Reshaping an antibody against an MmcQ/YjbR family protein

Our target is an MmcQ/YjbR family DNA-binding protein from Vibrionaceae: MCDEESRVIRNEYIDYLLAKPCCEDSFPFGPEAHVFKVFNKMFALIGYRNEQLSITLKAAPEDVTFLTEEFTSIERGYHMNKKHWITITPSSDITVSMIEAWIDDSYSLVTSKLTKLEKSQIKK

Our starting binder is an antibody Fv: VH: QITLKESGPTLVKPTQTLTLTCTFSGFSFSRGGVKLSWIRQPPGKALEWLASIWSTDFKVYNPSLKSRLTVTKDTSKNQVVLTMTNMDPVDTATYYCARVGNFNLDYWGQGTLVTVSS VL: DIQMTQSPSSLSTSVGDRVTITCRASQDVEDYVAWYQQKPGKAPKLLIYDDDTLQSGVASRFSGSGSGTDFTFTISSLQPEDVATYFCQQKFSYPSTFGQGTKLEIK

Backbone model:
């Protein structure tokens, strides 16, 4: 991807992530690593690997193994627990709707572990 | 309320193709975070997962049965369809449609018994 | 494929008793185990997921514990309505696999 196209696609995913209830973003590792949290638990990281846009998300362990075997553009989480995280380099075989679904899965996985009080604030 | 219901033939002959339809209501299958699964249970035996389908039309199949299974969806009708080719008497089972919510099979249809015999 | 071996295959006990059912996975599945209740002629009902997390609306007498390969499902005080078959499921690796079930009856 060229730099301008990468920035447009990155901004679309940032907007999708920020629309998640109680999402807070930060740059704890500098401007090239954009972290998204819900109640202080990370569910997404947008960054770059080898000058390509990357999206790191939490996934069910069975899906981590399956997705990394089915898609060459999906690897086990870079700098993350390799059983529970995937890193996606958007490519022609992965649609925006697939990435958005995996974002939804990551958010749901993380929020499933919240306290009852925290969960109630998300559903308000 | 969330409901799922399996429909289709209850008797098929060996070598025929089975087609089962899961009709669901009470939840959206147009966004991520929800999958539907097909599971079967031979009489007196363990449950066996067959396949799952995401709203994005991504599908995963049990490797032991992959060549015989096809799952499709029609979100406008709230339906997911299982097709299983080359049926054999060992495929006699109750077939369930279930929702994957919070990554677990949290709602199940009542099941439909499919008998495969001459 | 990861095999789930469930024990015992059947159990008969009294109301008020503590019930323990075990599952052994053929490989490390961390805590990605769920437990289901199935009454005759009915679909399974999810009771416990992620080893020890109780599904919403499920009675607190049901619990799970374990990790890795050895998992335990417990009913702290058996009630008449708990007569059913119980089974475990691993959700760590595709294909997801189930234990063969434990039929629970009251004496």

Binder residues are marked heavy or light, and unmarked residues are the target's. Numbering runs sequentially along each chain. Every structure and outcome here is a computed prediction, untested by experiment.

The site is mostly helical. The heavy chain faces a hydrophobic patch around F66 and F71, along with the acidic D63, D104 and D105. The light chain covers P61, E62 and a loop bearing K83 and H84. The starting design is the current lead until something outranks it.

Light Y32 rests against P61 and H84, hydrogen-bonding to the latter, while light K91 grazes E62. Would light Y32H/K91G give us a better binder?

Prediction: No, a far worse one, with no reliable placement on the target. Glycine may loosen its loop, and a positive charge near E62 disappears, but we cannot separate the two changes.

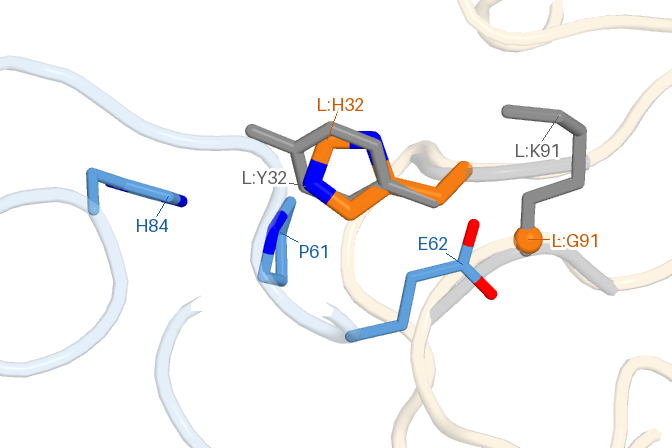
Light Y32H/K91G is laid onto the earlier pose near P61, E62 and H84, with old side chains gray, new ones orange and target residues blue. Here and below, any dashes link polar atoms that lie close in one sampled model; the discussion ignores those that don't recur across predictions.

Heavy G32 makes a backbone hydrogen bond to D104. Light E30 forms a salt bridge with K83 and a hydrogen bond with H84. Does heavy G32P with light E30D make the binder stick better?

Prediction: No, modelled binding is much worse, and the pose becomes uncertain. Proline restricts the backbone and lacks an amide hydrogen, while aspartate has less reach than glutamate. Either could disrupt those bonds.

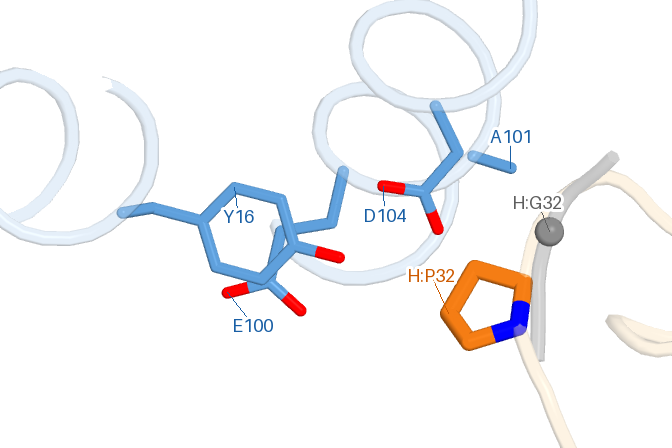
Heavy G32P is shown with Y16, E100, A101 and D104.

Heavy G33 hydrogen-bonds through its backbone to D105, and heavy V60 lies against F66. Does heavy G33T/V60M lose or gain affinity?

Prediction: It gains predicted affinity and becomes the current lead. Both contacts persist. Light Y94 trades its contacts with E62 and D63 for a backbone hydrogen bond to T65. Threonine may steady the loop and methionine may fit F66 more closely, but the credit belongs to the pair.

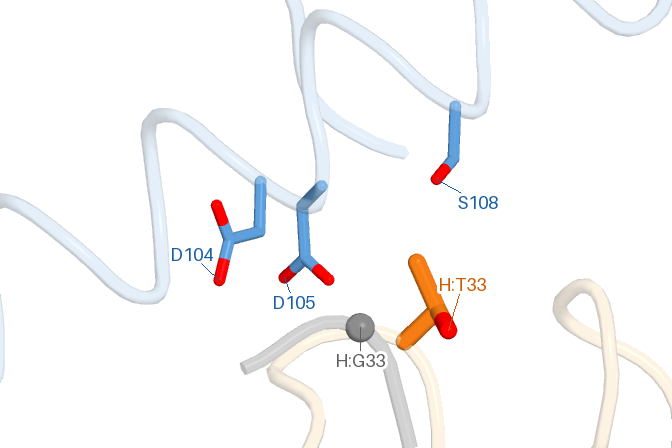
Heavy G33T is shown with D104, D105 and S108.

Heavy K35 forms a salt bridge with D63, while light D51 has no lasting target contact. Would heavy K35R with light D51A improve on what we have?

Prediction: Yes, we expect a better binder, and both changes carry forward. Heavy R35 bridges to both D63 and D105, while heavy T33 gains packing against D104 and heavy T56 against S97. Arginine's broad charged group plausibly suits the neighbouring acids, though removing a negative charge from the light chain may also help.

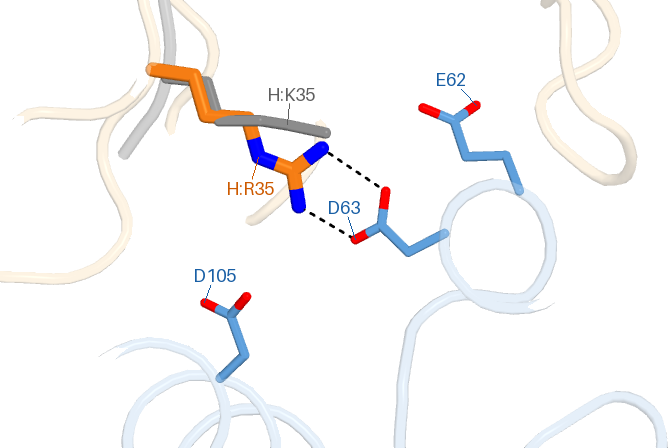
Heavy K35R is shown with E62, D63 and D105.

Heavy M60 sits against F66. What do you think: does heavy M60W strengthen binding?

Prediction: No, computed binding is far worse. The tryptophan touches E62, D63 and F66, and hydrogen bonds appear from heavy R31 to Y16 and from light S96 to E62. Added contacts need not be favorable: the bulky ring may crowd the acids or keep water from them.

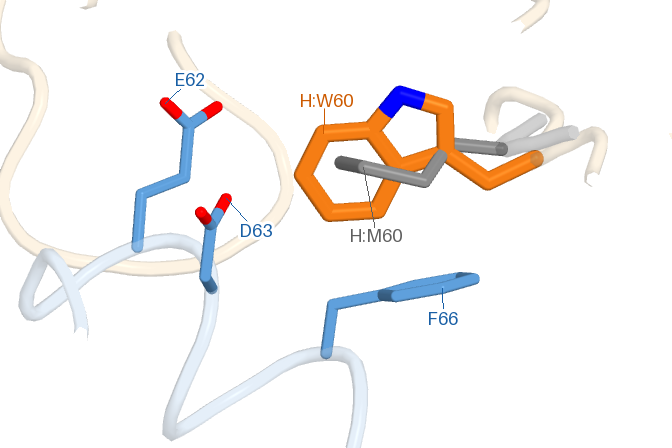
Heavy M60W is shown with E62, D63 and F66.

Heavy T33 leans on D104 and D105, and light S96 just brushes E62. Which way does affinity move for heavy T33G with light S96A?

Prediction: Modelled affinity falls sharply. Heavy G33 hardly reaches the two aspartates, although light A96 makes a backbone hydrogen bond to E62 and light E30 gains a salt bridge with K83. Lost packing and a floppier heavy loop could be responsible, but so could the light change.

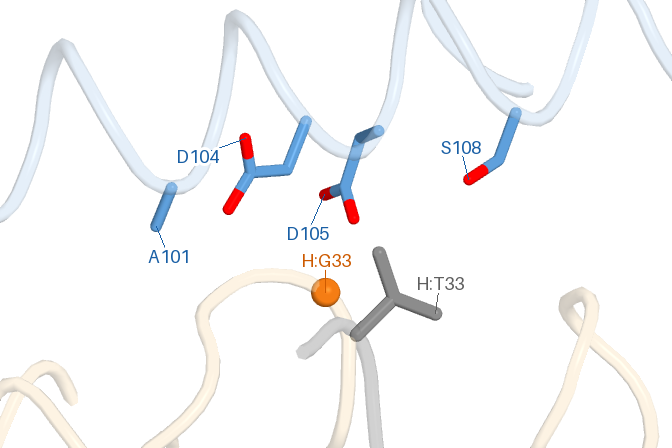
Heavy T33G is shown with A101, D104, D105 and S108.

Light Y32 still contacts P61 and H84. Light F92 lies against P61 and K83, its backbone hydrogen-bonded to that of E62. Would ordering light Y32A/F92Y get us a better binder?

Prediction: No, a roughly equivalent one, so the current lead stays. Light A32 makes no stable contact, while light Y92 keeps those of the phenylalanine. The ring at light 32 may be dispensable, unless the new tyrosine offsets its loss.

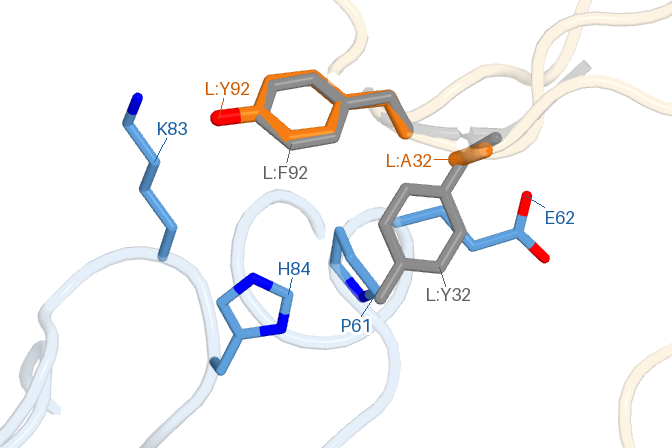
Light Y32A/F92Y is shown with P61, E62, K83 and H84.

Heavy R35 pairs with D63 and D105. Does heavy R35M help the binder hold on?

Prediction: No, expected binding is far worse, and no trustworthy pose emerges. Methionine is long but uncharged and cannot form either salt bridge. Because this change comes alone, it suggests that positive charge here anchors the interface.

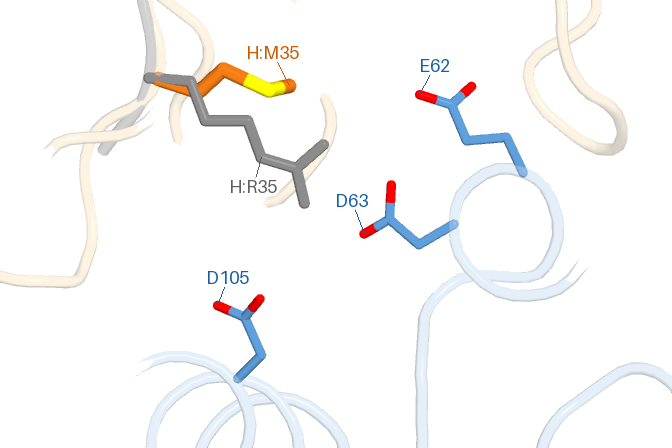
Heavy R35M is laid onto the earlier pose near E62, D63 and D105.

Heavy M60 touches F66, while light F92 meets P61, K83 and the backbone of E62. Does heavy M60W with light F92E raise or lower affinity?

Prediction: It greatly lowers predicted affinity. Heavy W60 presses on E62 and F66. Light E92 keeps the backbone bond and, like light E30, gains a salt bridge with K83, but it leaves P61. The tryptophan fares badly alone, so we can say only that the new salt bridges do not rescue it.

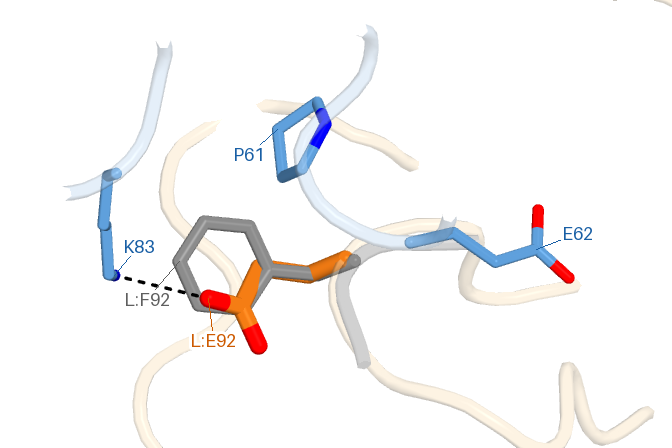
Light F92E is shown with P61, E62 and K83.

Stay with light F92 and its ring against P61 and K83. Would light F92H alone make a better binder?

Prediction: No, a worse one. Histidine retains P61 and the backbone bond with E62 but loses the packing against K83, which now pairs with light D28. A larger, less polar ring probably suits the lysine's hydrocarbon stem better.

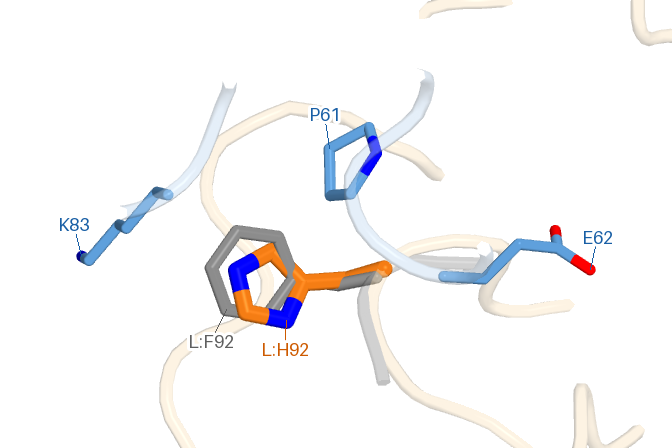
Light F92H is shown with P61, E62 and K83.

In the current lead, light E30 hydrogen-bonds to H84, and light S93 skims E62 and T65. Does light E30W/S93Q tighten binding?

Prediction: No, modelled binding weakens. Light W30 settles against K83 and light Q93 against T65, but the bond from light 30 to H84 is gone. The new packing may not repay that loss, though either change could be at fault.

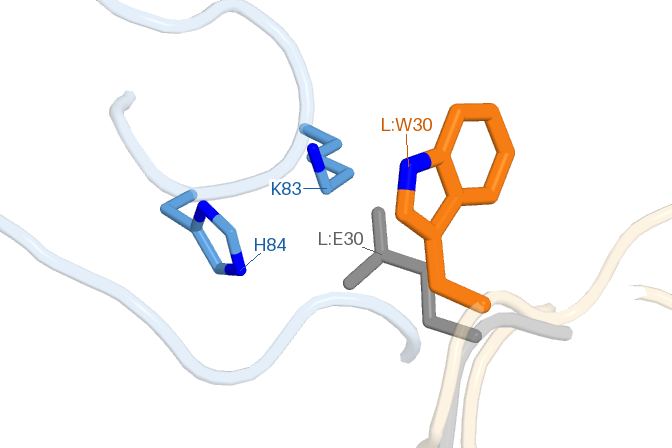
Light E30W is shown with K83 and H84.

Heavy F58 nestles among F66, L67, F71 and M98. Does heavy F58L lose or gain affinity?

Prediction: It gains a great deal of predicted affinity and becomes the current lead. Leucine touches only F66 and F71, and a salt bridge between heavy K66 and target E70 disappears. The contacts alone do not explain the gain. Perhaps a smaller hydrophobic side chain fits this patch with less strain.

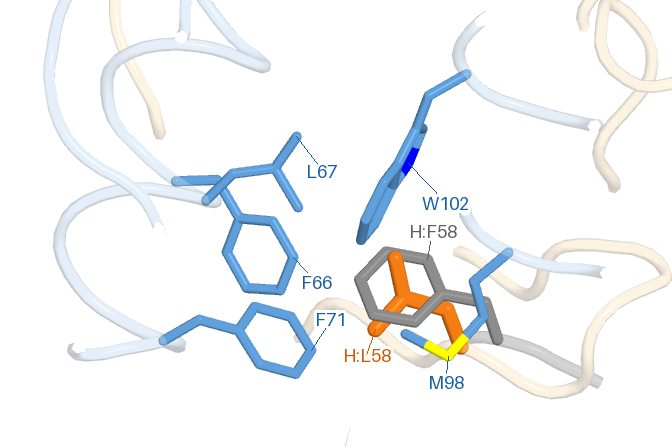
Heavy F58L is shown with F66, L67, F71, M98 and W102.

Heavy T33 now only grazes D104, D105 and S108, while heavy L58 rests on F66 and F71. Would heavy T33Y/L58Y serve us better?

Prediction: No, we expect a far worse binder. Heavy Y33 lies against D104, and heavy Y58 keeps both phenylalanines while adding packing and a hydrogen bond with E70. Heavy F103 loses contact with A60. A poorer fit for rings at heavy 58 would agree with the preceding design, but both tyrosines may contribute.

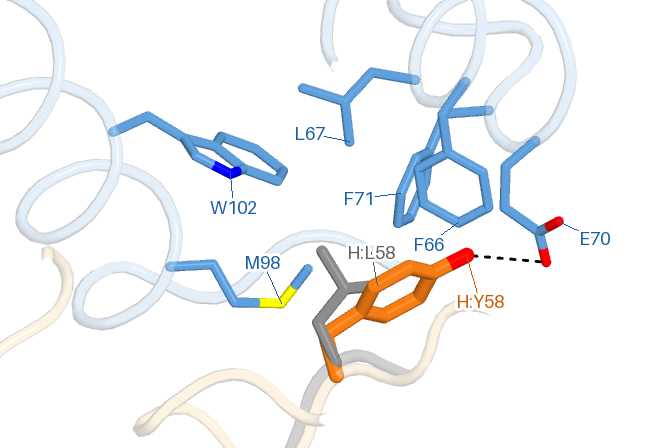
Heavy L58Y is shown with F66, L67, E70, F71, M98 and W102.

Heavy T33 sits at the edge of D104, D105 and S108, and heavy R35 now bridges to D63 alone. Does heavy T33K/R35N improve the grip?

Prediction: No, computed binding is worse. Heavy K33 touches A101 without forming a salt bridge, heavy N35 finds no steady partner, and heavy F103 again loses A60. A nearby positive charge apparently cannot stand in for one placed at D63.

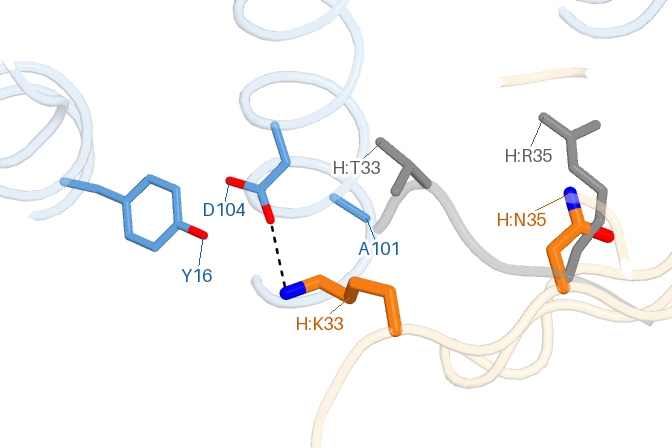
Heavy T33K/R35N is shown with Y16, A101 and D104, with the old binder laid onto the new pose.

Consider heavy T33 by itself, with those same glancing contacts. Does heavy T33H gain or lose affinity?

Prediction: Neither. Modelled affinity is about the same, and the current lead stays. Histidine rests against D105, suggesting room for a modest ring but little reward for it.

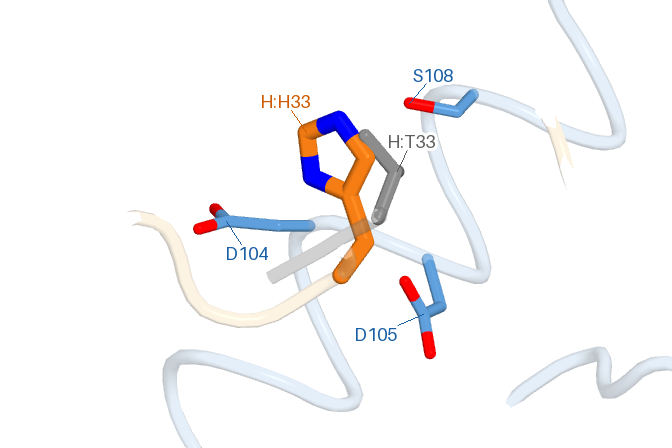
Heavy T33H is shown with D104, D105 and S108.

The best design overall carries heavy G33T/K35R/F58L/V60M and light D51A. It is predicted to bind far better than the start, with a confidently modelled interface.

Its sequence is: VH: QITLKESGPTLVKPTQTLTLTCTFSGFSFSRGTVRLSWIRQPPGKALEWLASIWSTDLKMYNPSLKSRLTVTKDTSKNQVVLTMTNMDPVDTATYYCARVGNFNLDYWGQGTLVTVSS VL: DIQMTQSPSSLSTSVGDRVTITCRASQDVEDYVAWYQQKPGKAPKLLIYDADTLQSGVASRFSGSGSGTDFTFTISSLQPEDVATYFCQQKFSYPSTFGQGTKLEIK

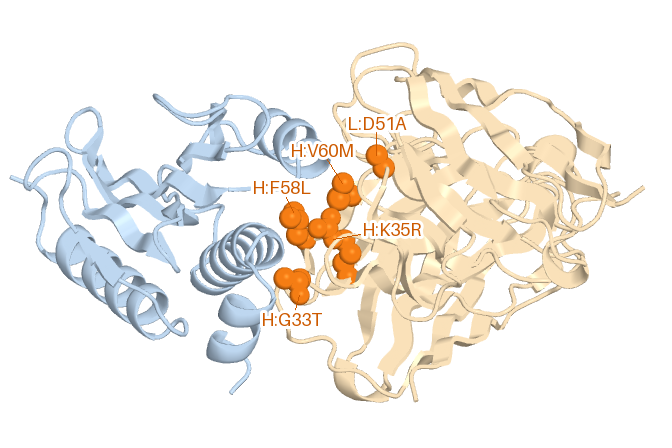
The whole final complex shows the target in pale blue, the binder in pale orange and the side chains that differ from the start as orange spheres.

So what does this target want? The predictions most clearly favor arginine at heavy 35, facing D63, and leucine rather than an aromatic ring at heavy 58, against F66 and F71. They prefer methionine to tryptophan at heavy 60 beside F66, and accept threonine or histidine at heavy 33. At light 92 they favor phenylalanine, or possibly tyrosine, across P61 and K83.

Around these positions, heavy W54 meets W102, heavy T56 meets M98, heavy F103 covers A60, D105 and L109, and light Y94 holds T65 and F66, though none of these is varied. Light E30 and light Y32 hydrogen-bond to H84, and the tyrosine may be optional.

The predictions argue against removing the charge at heavy 35, adding bulk at heavy 58 or 60, and placing histidine at light 92. Less certainly, because these changes come with others, they disfavor proline at heavy 32, glycine at heavy 33 or light 91, and replacing light E30. Across the series, they appear to reward well-placed charge and well-sized side chains more than extra contacts.